The target was the DUF2283 domain-containing protein from Thermococcus.

Target sequence: MKVRYDPRGDILYIEVSSGKAAETVEIDDDLLVDYDEKGNIVGIEIWRAREVLLGEMFRKIKELGLDLKTAEVEG

Starting nanobody, numbered sequentially along the chain: QLQLVESGGGLVQAGGSLRLSCTASGSFVRMGWFRQGPGKEREFVAVIFISWGHIYYVDSVKGRFTISRDNAKNTLYLQMNSLKSEDTAVYYCAASGRNYFDIEYWGKGTRVTVSS

The predicted pose of the binder on its target:
């Protein structure tokens, strides 16, 4: 499993396997999945990766009733 | 044959506007614009996803550039307003049915020069 990230565009790609992608599908607003010819996932692409991943983490933390101070003040 | 042909580049004063065009043949998951300034790496500018119409921009151009597509003409546009000297670059049209890090098709580029 390999991870590639472009910090200027905030795009994350997770190579699940080294298999050849046959089809790419937009499955949500910021999420695309690459499939091989057999329908197995070979890659996952996430746009706005910092917001998508970090936002989900903060949402889960609030559900647990935890009060966390964020370190992100100036971007 | 799949071809991407850009046009619309030129010399413009800071604060001015240009509209780039890219004519393509074929079907893609996404189309977009990249640019390469003098002595710099090629960088992402804007992308449009064909199926859902999602649009993304690099932060430095948000609010100033607008990407759009005319499906009938199979033409991609980049409207560039409020141009700055740091926007000076060769602008490339790109298309892919693959992931962002494996772009298959590139145009030859169109030069945009922003003078102060």
């Amino acid at each position: 499993m390999k991870v590639r990230y472009d910090p200027r565009g905030d795009i994350l790609y997770i190579e699940v396997s080294s298999g050849k992608a046959a089809e790419t599908v937009e499955i949500d607003d910021d999420l695309l999945v690459d499939y091989d010819e057999k329908g197995n996932i070979v890659g996952i692409e996430i746009w706005r990766a910092r917001e998508v991943l970090l936002g989900e983490m903060f949402r889960k933390i609030k559900e647990l009733g935890l009060d966390l101070k964020t370190a992100e003040v100036e971007g | 044959q799949l071809q991407l042909v850009e046009s619309g580049g030129g010399l413009v004063q800071a604060g001015g506007s240009l509209r780039l065009s890219c004519t393509a043949s074929g079907s893609f998951v996404r189309m977009g614009w990249f640019r390469q300034g003098p002595g710099k790496e090629r960088e992402f500018v804007a992308v449009i996803f064909i199926s859902w119409g999602h649009i993304y921009y690099v932060d430095s151009v948000k609010g100033r550039f607008t990407i759009s597509r005319d499906n009938a003409k199979n033409t991609l546009y980049l409207q560039m307003n409020s141009l700055k000297s740091e926007d000076t670059a060769v602008y490339y049209c790109a298309a892919s049915g693959r992931n962002y890090f494996d772009i298959e098709y590139w145009g030859k580029g169109t030069r945009v020069t922003v003078s102060s």

Every structure and effect here was computed rather than measured, with outcomes drawn from comparisons of predicted interfaces.

## Position 99, serine

We began with N to S at position 99 of the binder, a change expected to reduce affinity relative to the starting design, our baseline. N99 had rested against the target's Y13, and with serine the binder could not be placed reliably. Perhaps the shorter side chain fell short of that ring.

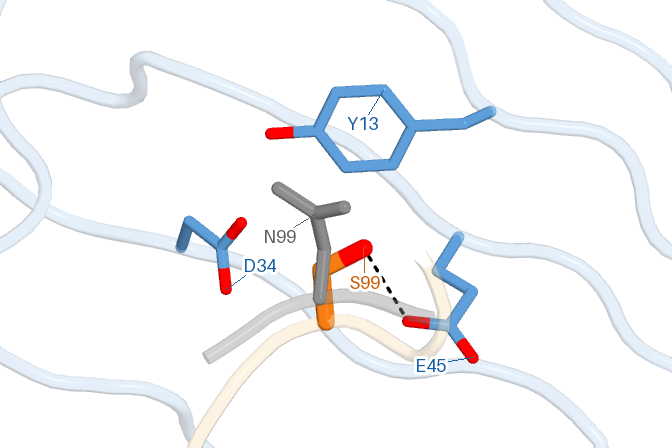
N to S at position 99, with the old side chain gray, the new one orange and target residues Y13, D34 and E45 blue. The close-ups each come from a single predicted structure, whose polar contacts are dashed; only those that persist from model to model count as bonds in the text.

## Position 98, aspartate

R to D at position 98 was also expected to reduce affinity. The arginine had only grazed target T24, and the mutant gave no dependable complex, so contacts explained little. One possibility was that negative charge suited this acidic target surface poorly.

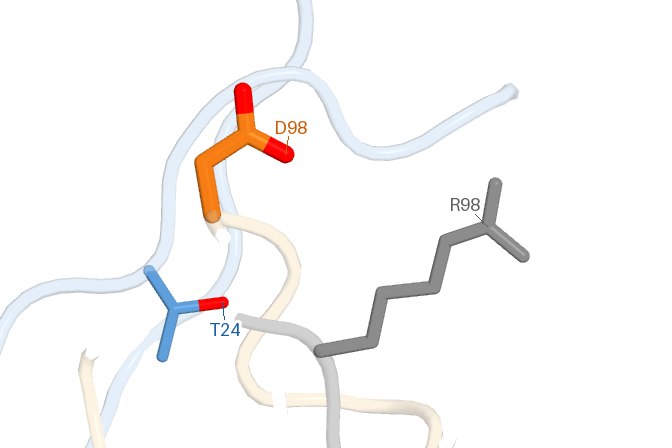
R to D at position 98, overlaid on the baseline pose beside target T24.

## Position 56, tryptophan

Next came Y to W at position 56, and predicted affinity fell. The tyrosine had hydrogen-bonded to target D30 while lying against D30, W47 and R48. The mutant's placement was uncertain, but tryptophan's greater bulk and lack of a hydroxyl could each have spoiled that fit.

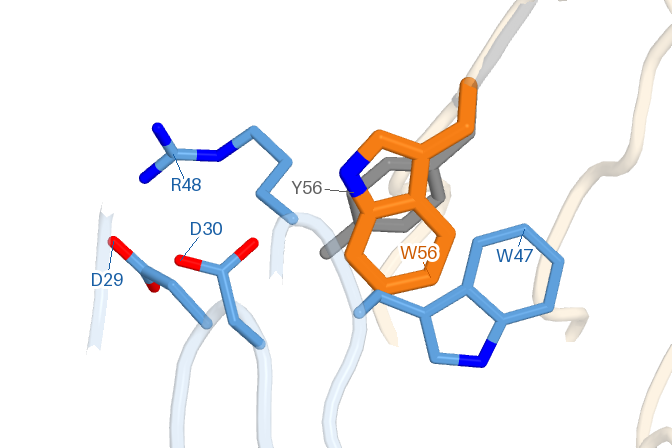
Y to W at position 56, superimposed on the baseline near target D29, D30, W47 and R48.

## Position 100, glutamate

Changing Y to E at position 100 was expected to reduce affinity. Y100 had touched the target's D6, I11 and W47, hydrogen-bonding to D6 and, through its own backbone, to E45. No clear binding mode emerged for glutamate, which plausibly suffered from both losing the ring and bringing negative charge toward D6.

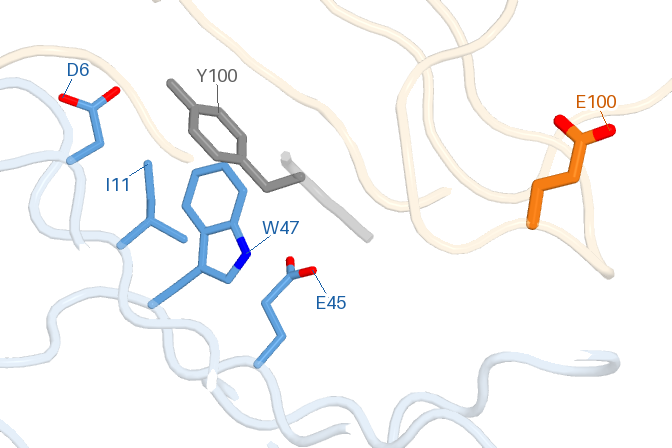
Y to E at position 100, laid onto the baseline pose with target D6, I11, E45 and W47.

## Position 100, aspartate

With Y to D at position 100, the prediction was again reduced affinity. The complex was too uncertain to read, but this shorter acid seemed ill suited to replace the tyrosine's hydrogen bond to target D6 or its packing against I11 and W47.

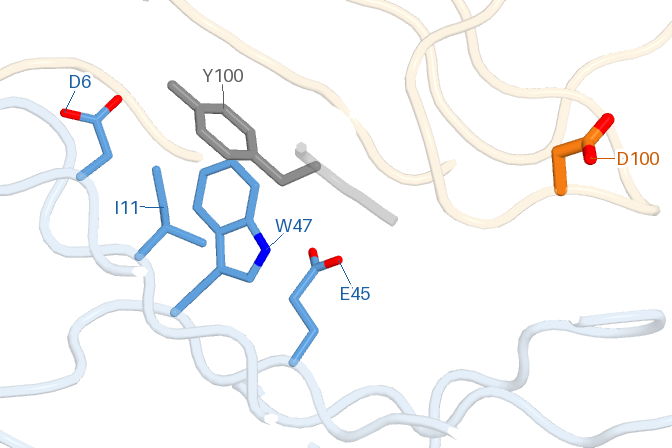
Y to D at position 100, overlaid on the baseline among target D6, I11, E45 and W47.

## Position 49, valine

The mutant carrying F to V at position 49 was expected to lose affinity. The phenylalanine had lain across the target's E26, L32 and W47, whereas the valine mutant found no convincing orientation. Valine kept the hydrophobic character but probably lacked the reach to cover that patch.

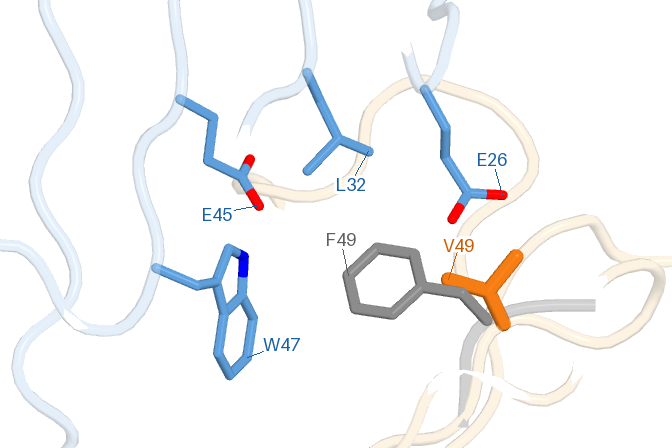
F to V at position 49, set on the baseline pose with target E26, L32, E45 and W47.

## Position 51, arginine

S to R at position 51 was expected to leave affinity about the same. Serine had merely brushed target E26, and arginine did no more. A positive charge near an acid had produced no salt bridge, and the change was not kept.

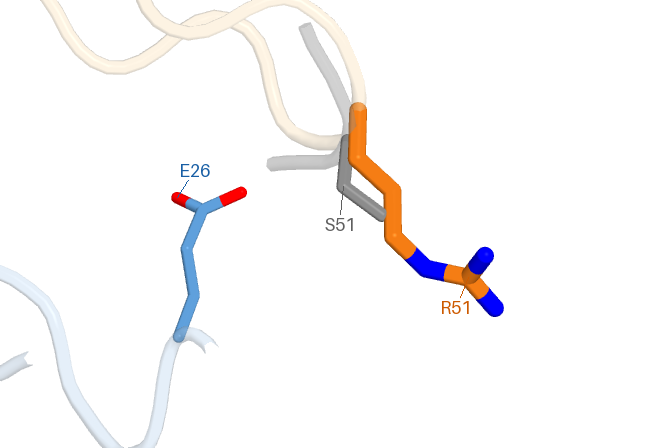
S to R at position 51, beside target E26.

## Position 52, asparagine

Predicted affinity also held steady with W to N at position 52. The tryptophan's packing against target E26 and D28 gave way to a hydrogen bond with E26, and the binder's S51 gained a hydrogen bond to E26 too. The trade apparently came out even, and the starting design remained the baseline.

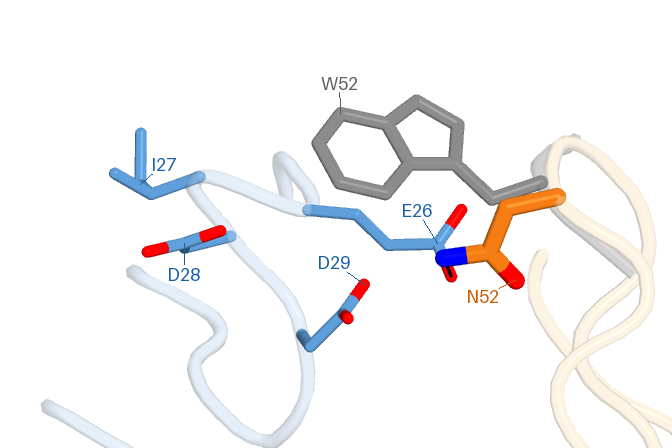
W to N at position 52, near target E26, I27, D28 and D29.

## Position 30, glycine

R to G at position 30 was expected to reduce affinity. The binder's arginine had formed a salt bridge with target E45, and without it the docking became unreliable. Losing that charge pair was a likely cause, although glycine might also have loosened the backbone.

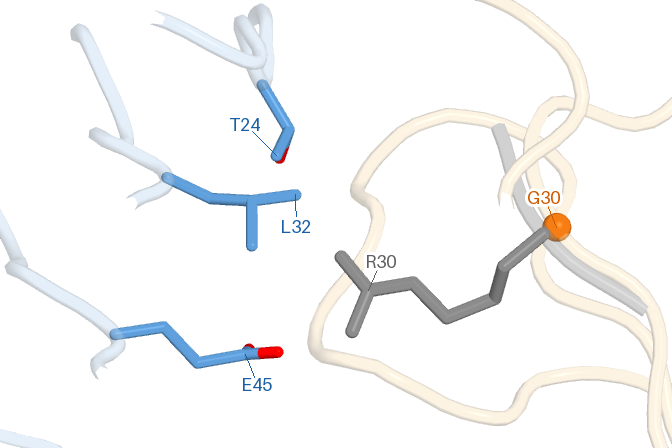
R to G at position 30, superimposed on the baseline with target T24, L32 and E45.

## Position 100, methionine

For Y to M at position 100, modelled affinity dropped. No trustworthy arrangement replaced the tyrosine's contacts with target D6, I11, E45 and W47. Because methionine was uncharged, repulsion alone could not account for the losses at this position, which pointed toward the ring or its hydroxyl.

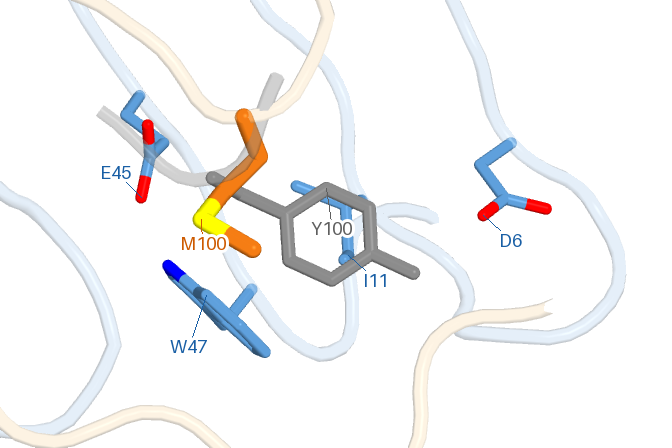
Y to M at position 100, among target D6, I11, E45 and W47.

## Position 100, isoleucine

Y to I at position 100 was likewise expected to reduce affinity, and the binder's position was left in doubt. Isoleucine offered neither a hydroxyl for target D6 nor a flat face for I11 and W47. Acidic and aliphatic replacements alike suggested that tyrosine's combination of shape and hydrogen bonding mattered.

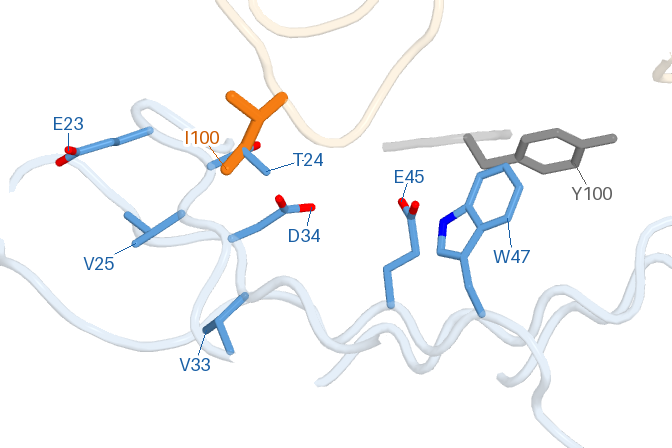
Y to I at position 100, laid onto the baseline pose with target residues including T24, D34, E45 and W47.

## Position 52, serine

W to S at position 52 was expected to enhance affinity greatly. Where tryptophan had leaned on target E26 and D28, serine hydrogen-bonded to E26. Asparagine had bonded to the same residue without a gain, so that contact was not the whole explanation; serine's smaller size may have let it fit more comfortably. This mutant became the baseline.

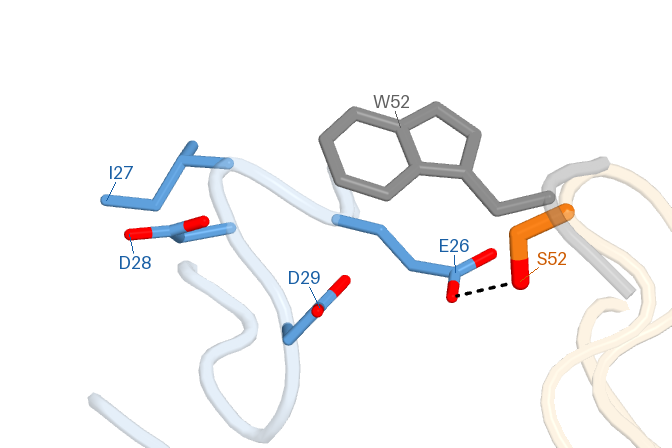
W to S at position 52, near target E26, I27, D28 and D29.

## Position 54, arginine

On that background, H to R at position 54 enhanced predicted affinity. Histidine had hydrogen-bonded to target E26 and D29 and rested against D29. Arginine kept that packing and formed salt bridges with the target's loop residues D29 and D30. These apparently outweighed the lost bond to E26 and the nearby positive charge of target R48. R54 joined S52 in the baseline.

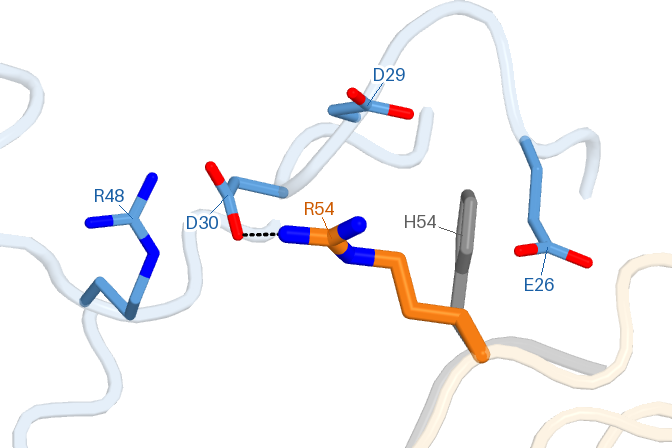
H to R at position 54, with target E26, D29, D30 and R48.

## Position 56, glutamine

Y to Q at position 56 was expected to reduce affinity sharply. In this baseline, the tyrosine hydrogen-bonded to both the side chain and the backbone of target D30, and nestled against D30, W47 and R48. Glutamine retained only the W47 contact, suggesting that polarity without the ring's reach and rigidity was insufficient.

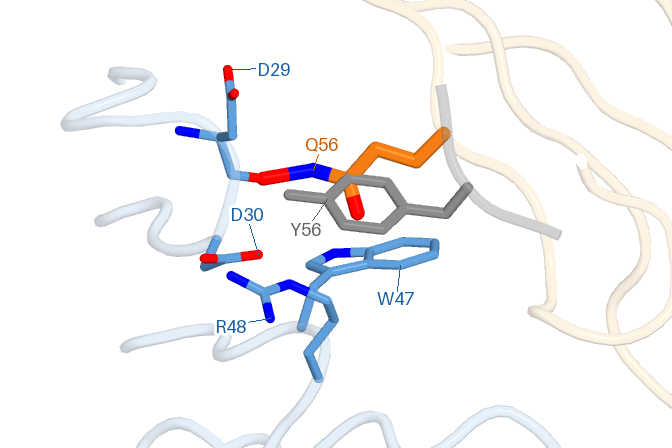
Y to Q at position 56, beside target D29, D30, W47 and R48.

## Position 52, arginine

A reduction in affinity was predicted for S to R at position 52. Arginine gave up serine's hydrogen bond to target E26, lay against E26 and D28, and made salt bridges with D28 and D29. The binder's S51 also gained a backbone hydrogen bond to E26. These attractive contacts did not explain the loss, though the result fitted a preference for a small residue here.

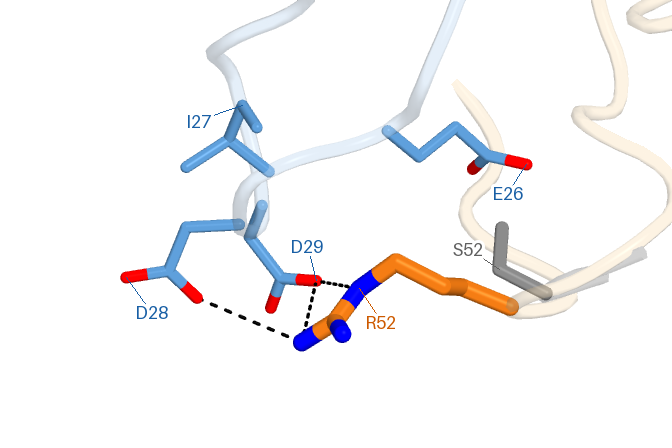
S to R at position 52, near target E26, I27, D28 and D29.

## Position 49, tryptophan

F to W at position 49 was expected to reduce affinity substantially. Phenylalanine had fitted against target E26, L32 and W47, but the larger ring yielded no well-defined complex. Since the smaller valine had also lost ground, this site seemed to favor something close to phenylalanine's size and shape.

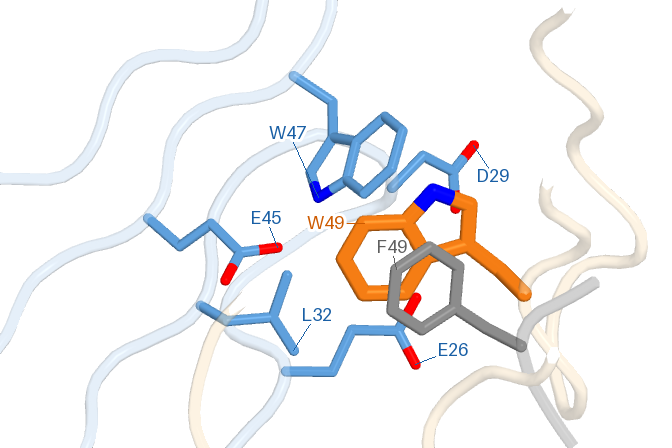
F to W at position 49, with target E26, D29, L32, E45 and W47.

## Position 47, leucine

V to L at position 47 of the binder was expected to enhance affinity. Both side chains touched the target's W47, so no new partner accounted for the gain. The longer leucine may simply have met the indole ring more snugly. It was carried into the baseline alongside S52 and R54.

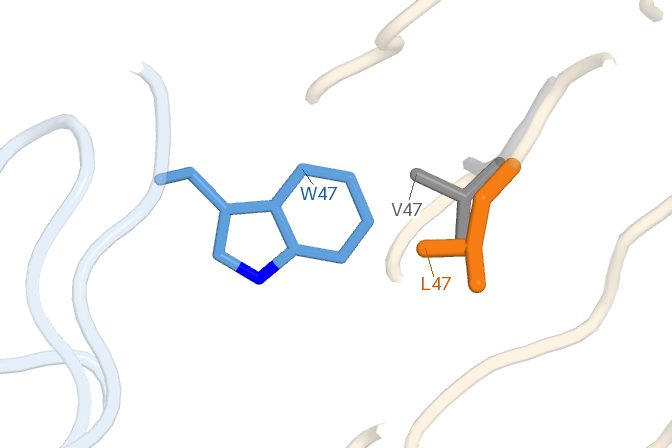
V to L at binder position 47, beside the target's W47.

## Position 56, alanine

With Y to A at position 56, expected affinity fell steeply. Alanine still touched target W47 but lost the hydrogen bonds to D30 and the packing against D30 and R48. Elsewhere, binder R54 lost its salt bridge to target D29, while binder N99 gained a hydrogen bond to target Y13. The tyrosine may therefore also have helped hold R54 against the acidic loop.

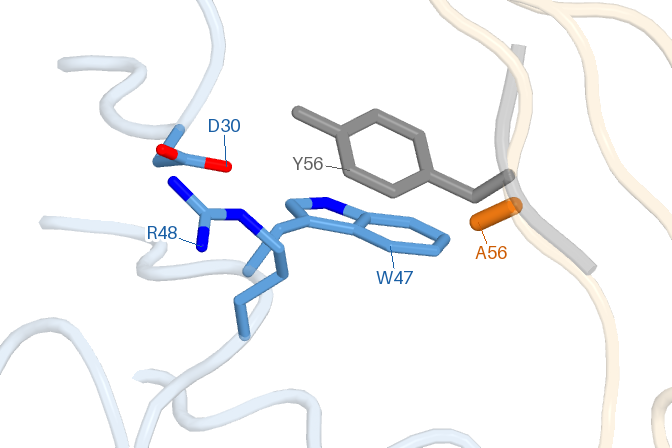
Y to A at position 56, near target D30, W47 and R48.

## The resulting design

The best design combined V to L at position 47, W to S at position 52 and H to R at position 54. Together these changes were expected to enhance affinity greatly over the start, although confidence in the predicted interface was only moderate.

Final sequence: QLQLVESGGGLVQAGGSLRLSCTASGSFVRMGWFRQGPGKEREFVALIFISSGRIYYVDSVKGRFTISRDNAKNTLYLQMNSLKSEDTAVYYCAASGRNYFDIEYWGKGTRVTVSS

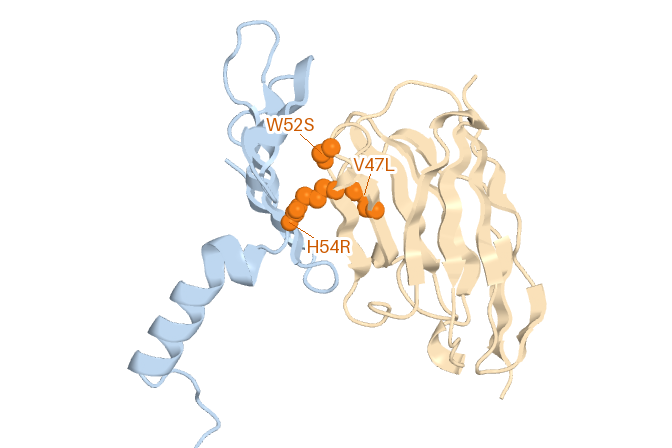
The whole final complex, with the target pale blue, the binder pale orange and the changed side chains L47, S52 and R54 as orange spheres.

So what did this target want from a binder? The predictions favored well-fitted hydrophobic side chains around its W47: leucine at binder position 47, phenylalanine at 49, and tyrosines at 56 and 100, which also hydrogen-bonded to target D30 and D6, respectively. Binder F44 joined that cluster, F101 covered target R4, Y5, D6, I11 and Y13, binder V29 met target T24, and binder E43 and V58 met target R8, but none of those positions was varied.

Facing the target's acids, the predictions favored arginine at binder position 30 for E45, arginine at 54 for D29 and D30, and a small hydrogen-bonding serine at 52 for E26. They also preferred asparagine to serine at 99, against target Y13.

They argued against replacing either of those tyrosines, shrinking or enlarging F49, and putting acids at binder positions 98 or 100. Nor was positive charge a general remedy on this acidic surface: arginine enhanced predicted affinity at 54, made little difference at 51, and reduced it when it replaced serine at 52.